# Side-chain requirements of a minibinder for 26S proteasome non-ATPase regulatory subunit 4

The starting design is an 80-residue minibinder: MSEEERRRFKERKLRIAERMAEAIESGDGEGFSSRLWLFFGKITFIRFMRFLSGGMTEEDREIVLRVLRRKIRELREELQ

Its target is 26S proteasome non-ATPase regulatory subunit 4, in the form of this sequence: MVLESTIICVDNSDYMRNGDFLPSRLQAQQDAVSLICHSKIRSNPENNVGLLTLAKPEVLTTLTTDVGKLLSKLHQVQPKGYINLCTGIRVAHLALKHRQGKHHKMRIVIFVGSPVDDDDKEIVKLAKKFKKEKVCVDIVNFGEDAANTDKLTLFINTLNGKDGSG

Co-folded model of the target and the binder:
């Protein structure tokens, strides 16, 4: 059974007050994060999960198996400012590397509910680094499709080796 | 947004929705490489999160696939 360390990056920007995902983008995201945390630990009790925010990026909880701690920190998240995707992903990567010497599969789950303004060249640079280091990334894009789909597709395609170099 | 840009955006959404449906049809998503997920409403959002976490029920699968296949069909018609 594959042992996995997962960092969940939540969008805590001001955009998360929008009610187009009822009751708000924030609450819909927090419900989804709660589900992921419970399911990851239930599927393998040795799985661990960490939590960070993307607006003024900071680690809320380092990798832990304690779902109660994760949810307690999650409920403290308040919307403020705008996300910095690349900085948040770098922080997530550092948090995963604290587990050096263990054979955990590394995964980042990123919730994006607001416009991403990061430069395409920085996004590609990070994706290439994550490809080399075998970090798997799931991006949950909701709410700002028109603004984000091209950038996020570029990131994921580059990470998967389909970066459009041909 | 120009008409050409709008069309390319729809084409990209279509491809993402098709990949989402393929992932769900093939079974559990554990071990999948990196993925981009688009969501069209809270009900599908919550049910799809169970797929990412390995806990999708057969009911969840049926509902999410129905919604995705409808959206795929709509996008294909808009692109004709």
């Amino acid at each position: 059974m594959v042992l996995e360390s997962t960092i969940i990056c939540v969008d805590n920007s001001d955009y998360m007050r929008n009610g187009d995902f009822l009751p708000s983008r924030l609450q819909a995201q927090q419900d989804a994060v709660s589900l992921i945390c419970h399911s990851k630990i239930r599927s393998n009790p040795e799985n661990n999960v960490g939590l960070l925010t993307l607006a003024k990026p900071e680690v809320l909880t380092t990798l832990t198996t304690d779902v109660g701690k994760l949810l307690s920190k999650l409920h403290q998240v308040q919307p403020k400012g705008y996300i910095n995707l690349c900085t948040g992903i770098r922080v997530a990567h550092l948090a995963l590397k604290h587990r050096q010497g263990k054979h955990h599969k590394m995964r980042i789950v990123i919730f994006v509910g607001s416009p991403v303004d990061d430069d395409d060249k920085e996004i590609v640079k990070l994706a290439k680094k994550f490809k080399k280091e075998k970090v798997c990334v799931d991006i949950v894009n909701f709410g700002e499709d028109a603004a984000n789909t091209d950038k996020l597709t570029l990131f994921i395609n580059t990470l998967n080796g389909k970066d459009g170099s041909g | 947004m120009s008409e050409e840009e709008r069309r390319r955006f729809k084409e990209r959404k279509l491809r993402i929705a098709e990949r989402m449906a393929e992932a769900i049809e093939s079974g559990d998503g554990e071990g999948f490489s990196s993925r981009l997920w688009l969501f069209f409403g809270k009900i599908t959002f919550i049910r799809f999160m169970r797929f990412l976490s390995g806990g999708m029920t057969e009911e969840d699968r049926e509902i999410v696939l129905r919604v995705l296949r409808r959206k795929i069909r709509e996008l294909r018609e808009e692109l004709q």

All structures and binding outcomes here are computational predictions, not experimental measurements.

The binder's strand, R35 to L38, pairs through backbone hydrogen bonds with target V137, I139 and N141. Its first helix forms salt bridges from R12 and K13 to target D150 and D145, respectively. Its second helix rests F45 and M49 on a hydrophobic target patch around A32, F111 and V140. This design is the first lead, and each mutant is built on and compared with the current lead.

## 1. S33R/S53A/G55E

Binder S33 grazes target C136 and N160, S53 brushes the target helix around S39, and G55 has no stable partner. With S33R/S53A/G55E, predicted binding improves, and the mutant becomes the current lead. E55 forms a salt bridge with target R42 and the A53 backbone hydrogen-bonds to target S39, while R33 makes little contact. The new charge pair is a plausible cause, though it is not tested alone.

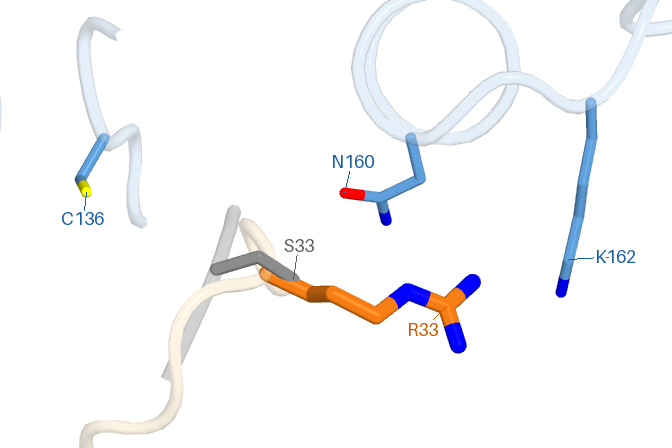
S33R near target C136, N160 and K162, with the old side chain gray, the new one orange and target residues blue. Dashes in these pictures mark polar contacts in a single prediction; the text goes by what most predictions agree on, which may be fewer bonds.

## 2. G31E/S34E/L36D/F39W

Binder G31 skims target R107, S34 hydrogen-bonds to target V137, L36 sits against target I139, L152 and I156, and F39 against target F21 and V140. In a phrase, the prediction is far worse. No reliable pose emerges. Placing carboxylates against hydrophobic surface at positions 34 and 36 is probably costly.

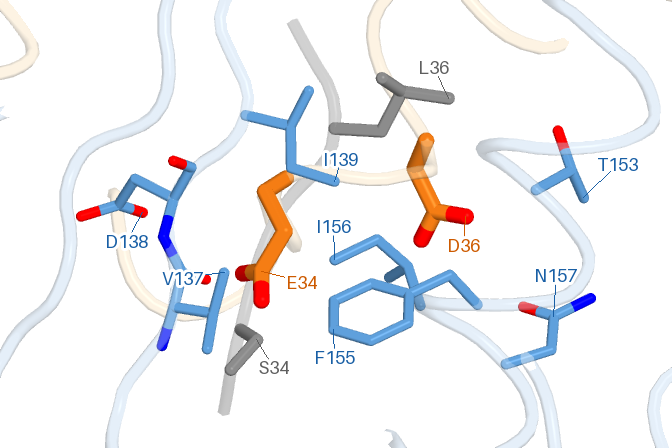
S34E/L36D laid onto the earlier pose, with target V137, I139 and I156.

## 3. R33I/F45R

Binder R33 only brushes target N160, whereas F45 covers target A28, A32, V140 and F142. With R33I/F45R, the modelled complex seems more loosely bound. Both new side chains make only glancing contacts. The likelier culprit is R45, which brings a charge to a nonpolar patch suited to an aromatic ring.

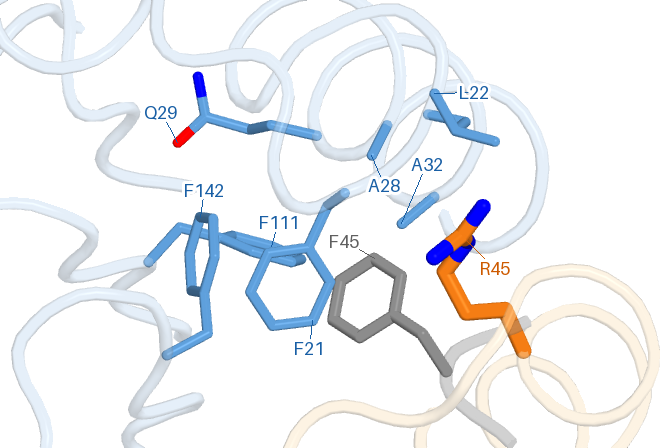
F45R among target F21, A28, A32 and F142.

## 4. R33W/K42F

Binder R33 is peripheral, and K42 lies along the target loop from D20 to L22. With R33W/K42F, predicted binding weakens. The binder adopts a different pose, with W33 on target S39 and K40, and F42 in the patch that binder F45 occupies in the current lead. The added aromatics may favor a competing, poorer arrangement.

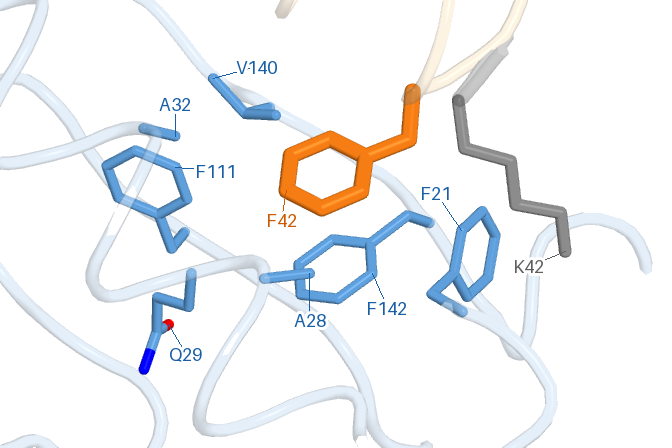
K42F with target F21, F111 and V140, the old binder laid onto the new pose.

## 5. F39G/F40W

Binder F39 contacts target F21, V140 and F142, while F40 has no persistent partner. In a word, the prediction is better, and both mutations are carried forward. G39 keeps the backbone hydrogen bond to target N141 but gives up the ring's packing, and W40 finds no steady contact. The contacts do not explain the gain, although glycine may ease the turn out of the strand.

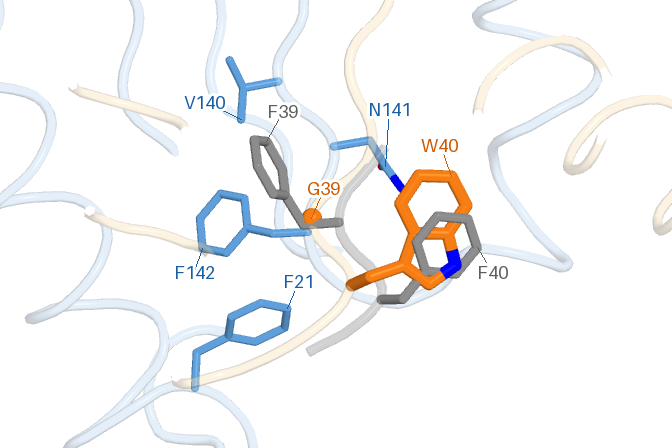
F39G/F40W beside target F21, V140, N141 and F142.

## 6. K13R/L36V/E55M

Binder K13 and E55 pair with target D145 and R42, and L36 rests on target I139, L152 and T153. With K13R/L36V/E55M, the modelled complex seems much more loosely bound. R13 keeps its salt bridge, but M55 trades its own for contact with target L35. The shorter V36 touches target L152 and I156 but misses I139 and T153. Any of the three could contribute.

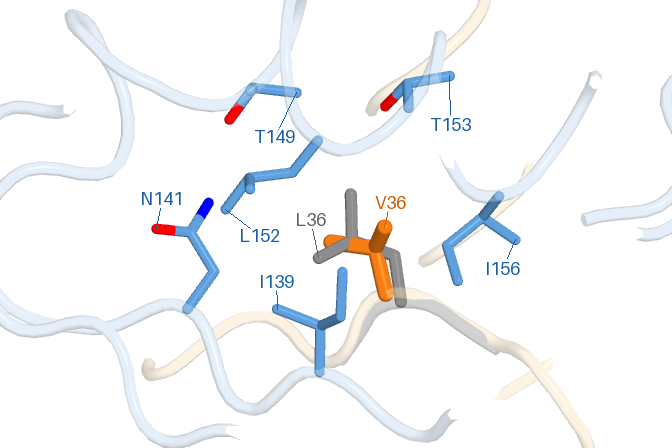
L36V among target I139, L152, T153 and I156.

## 7. R15H/S34G/R35Y/E55D

Binder R15 grazes target G166, S34 and R35 hydrogen-bond to the target strand, and E55 pairs with target R42. With these four mutations, predicted binding weakens sharply. The binder cannot be placed with confidence, so the cause is uncertain, but losing the serine hydroxyl may loosen the entry to the strand pairing.

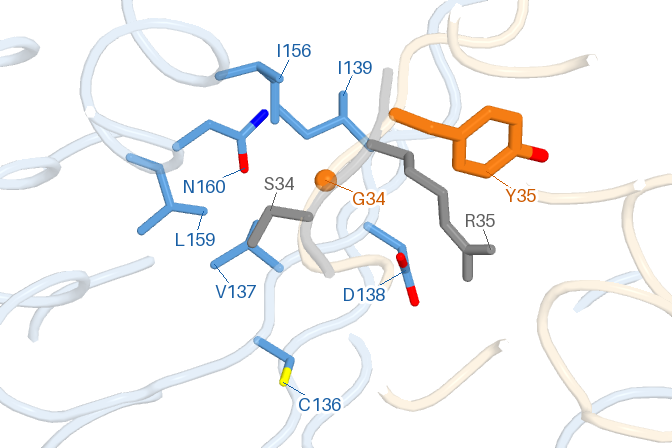
S34G/R35Y with target V137, D138, I139 and N160.

## 8. E30L/F32E/K42Q/M49T

Binder E30 has no stable partner, F32 leans on target K105, K42 lies by target L22, and M49 covers target A32, F111 and V140. The computed verdict, in a word, is better, making this the current lead. L30 reaches target R107 and D138, E32 forms a salt bridge with target K105, and Q42 hydrogen-bonds to the target L22 backbone. T49 retains target A32 and F111. Better polar matching may be responsible, but no single mutation can be credited.

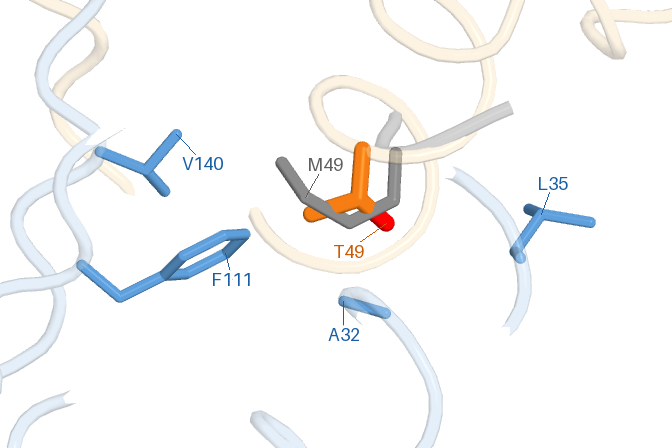
M49T facing target A32, L35, F111 and V140.

## 9. F9L

Binder F9, in the first helix, rests on target T149. With F9L, the modelled complex seems more tightly bound, and the mutation is kept. L9 touches target A146 as well as T149. The gain belongs to this one change, and suggests that leucine fits the helical surface more closely than a large, rigid ring.

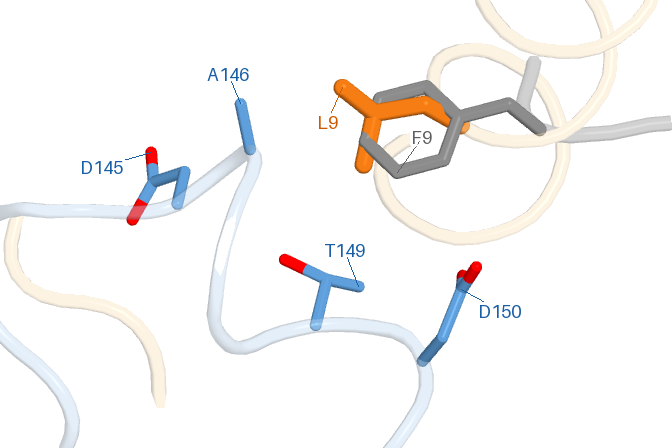
F9L against target A146 and T149.

## 10. R33L/S34G

Binder R33 makes only light contacts, while S34 hydrogen-bonds to the target V137 backbone and to target N160. With R33L/S34G, predicted binding weakens greatly. G34 keeps only the bond to target N160, the L33 backbone pairs with target V137 instead, and G31 loses its bond to target R107. The loop appears to rearrange unfavorably without the serine hydroxyl.

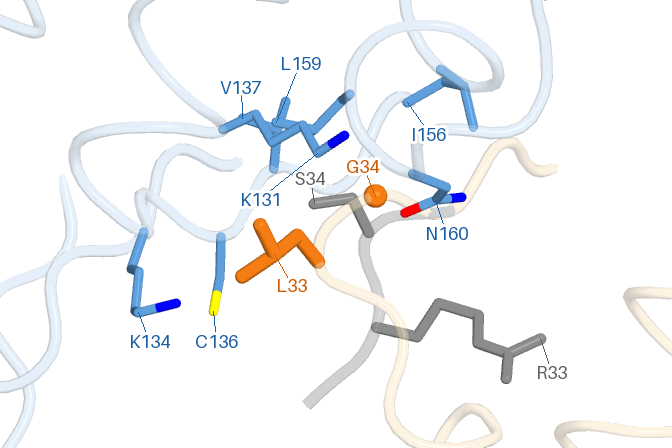
R33L/S34G near target K131, K134, V137 and N160.

## 11. L9W/R33Q/S34R

Binder L9 lies on target A146 and T149, R33 skims target C136, and S34 holds target V137. Summed up briefly, the prediction is far worse. Yet W9 hydrogen-bonds to the target backbone at D145, Q33 at V137, and R34 at F130, V135 and L159. As in the previous mutant, G31 releases target R107 and binder R35 approaches that like charge, so a disturbed loop may outweigh the added bonds.

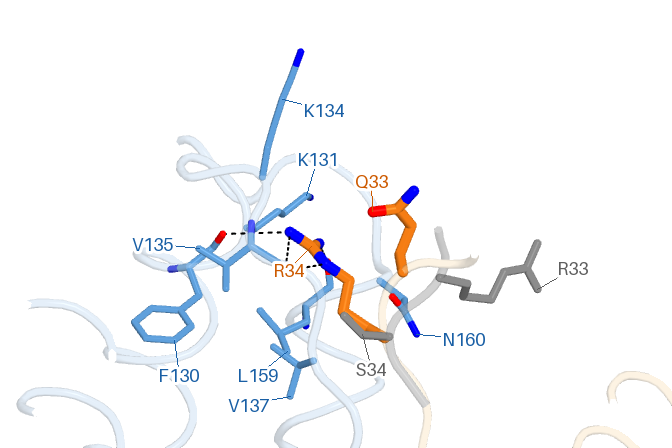
R33Q/S34R with target F130, V135, V137 and L159.

## 12. R50K/L52I

In the binder's second helix, R50 and L52 scarcely reach target L35 and V140, respectively. With R50K/L52I, the modelled complex seems more tightly bound, and this becomes the current lead. K50 remains marginal, but I52 settles against target I36, V109 and D138. Isoleucine's branching probably suits this space between helix and strand, although the two mutations are not separated.

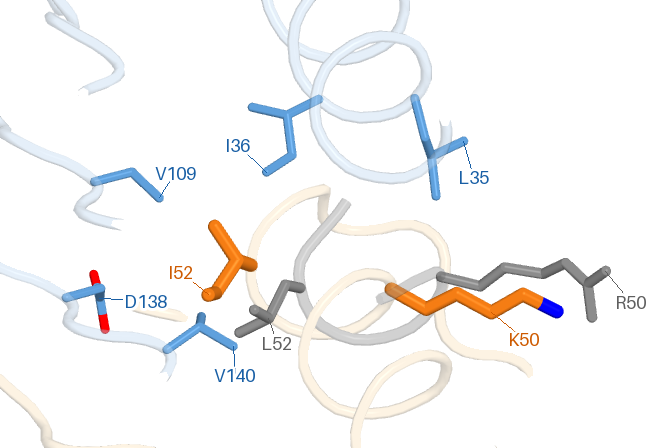
R50K/L52I beside target L35, I36, V109 and D138.

## 13. E32Q/R33I

Binder E32 pairs with target K105, and the R33 backbone hydrogen-bonds to target R107. With E32Q/R33I, predicted binding holds about steady, and the current lead stays. Q32 lies against target K105 and C136, while I33 makes only light contacts. The packing may offset the lost polar bonds, or those bonds may add little.

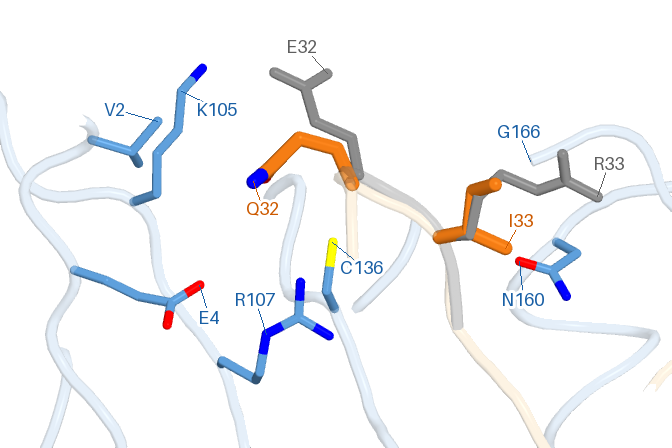
E32Q/R33I near target K105, R107 and C136.

## 14. E32Y/R33Q/R35L/T49L

Binder E32 and R33 engage target K105 and R107, R35 pairs with the target strand, and T49 sits on target A32 and I36. In short, the computed result is much worse. Y32 exchanges the salt bridge for contacts with target R107 and D138, Q33 makes little contact, and binder L35 preserves the pairing. L49 meets target A32 and V140, while F45 loses target F111. Altered packing is one possible cause among several.

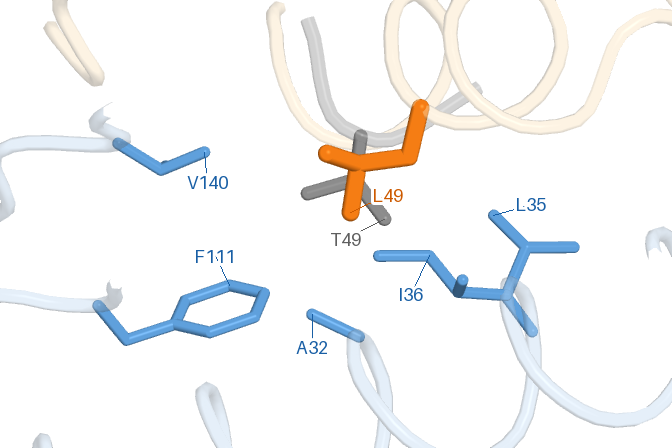
T49L among target A32, I36, F111 and V140.

## 15. R35K/W37H/F45R/A53S

Binder R35 and W37 pair with the target strand, F45 fills the hydrophobic patch, and A53 touches target L35 and I36. With these mutations, the modelled complex seems far more loosely bound. K35 and H37 maintain the pairing and S53 hydrogen-bonds to target S39, but R45 retains only target A28. Vacating the patch is a likely cause, consistent with the third mutant.

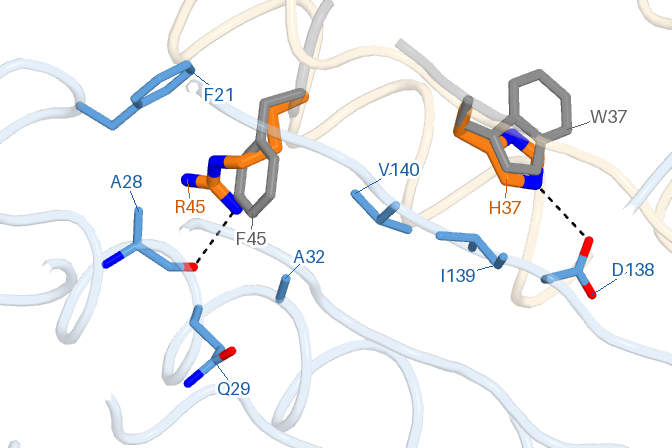
W37H/F45R with target F21, A28, D138 and V140.

## 16. R35L/L38F

Binder R35 bonds through its backbone to target V137 and I139, and L38 grazes target N141, D145 and T149. With R35L/L38F, predicted binding weakens. The pairing survives and F38 packs more fully on the same neighbors, but W37 loses its hydrogen bond to target D138 and its packing on target I139. The mutations may cost more at W37 than they gain locally.

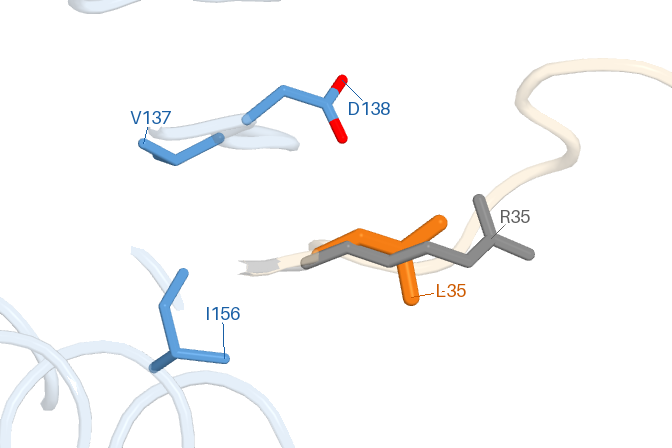
R35L beside target V137, D138 and I156.

## 17. R12K/G39L

Binder R12 both packs against and forms a salt bridge with target D150, and G39 pairs with target N141. In a word, the prediction is worse. K12 keeps only the salt bridge. L39 retains the pairing and adds contact with target V140, which binder F45 loses, so a side chain here may compete with its neighbors.

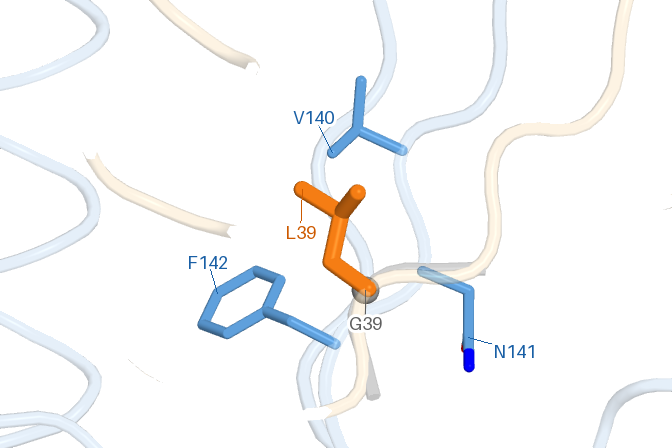
G39L next to target V140, N141 and F142.

## 18. K13R/I16F

Binder K13 pairs with target D145, and I16 lightly contacts target T149 and T153. With K13R/I16F, the modelled complex seems much more loosely bound. R13 keeps the salt bridge, F16 rests on target T153, and I52 loses target D138. These modest changes do not explain so large a decline.

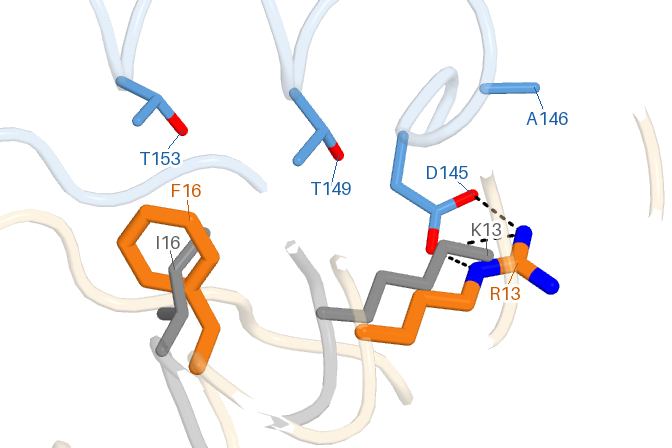
K13R/I16F facing target D145, T149 and T153.

## The final design and what the target favors

The best design is the twelfth mutant: MSEEERRRLKERKLRIAERMAEAIESGDGLGERSRLWLGWGQITFIRFTKFIAGEMTEEDREIVLRVLRRKIRELREELQ

It carries F9L/E30L/F32E/S33R/F39G/F40W/K42Q/M49T/R50K/L52I/S53A/G55E. Its predicted binding is far better than that of the starting design, and its interface is modelled with confidence.

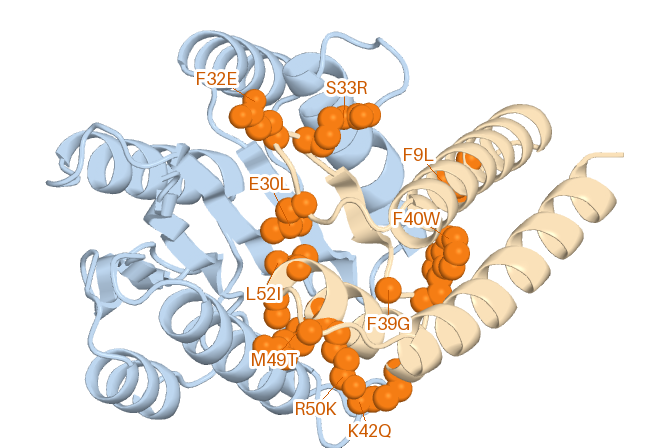
The final complex, with the target pale blue, the binder pale orange and side chains that differ from the start as orange spheres.

The predictions favor a binder strand paired with target V137 to N141. Serine at binder position 34 bonds to the target backbone, leucine at 36 covers target I139 and L152, and tryptophan at 37 engages target D138 and V140. Glycine is favored at 39. The second helix fares best with phenylalanine at 45 in the hydrophobic patch, and with threonine at 49, isoleucine at 52 and alanine at 53 around target I36. On the first helix, leucine is preferred at 9.

Around this core, the favored design matches charges: binder R12 and K13 meet target D150 and D145, and binder E55 meets target R42. The pair between binder E32 and target K105 appears replaceable.

The predictions disfavor replacing binder S34 or R35, shortening or charging L36, and placing arginine at 13 or 45, bulk at 39 or phenylalanine at 42. These warnings are inferred from mutants with several changes, since only F9L is tested alone. Added contacts are no guarantee of better predicted binding, particularly when they displace existing ones.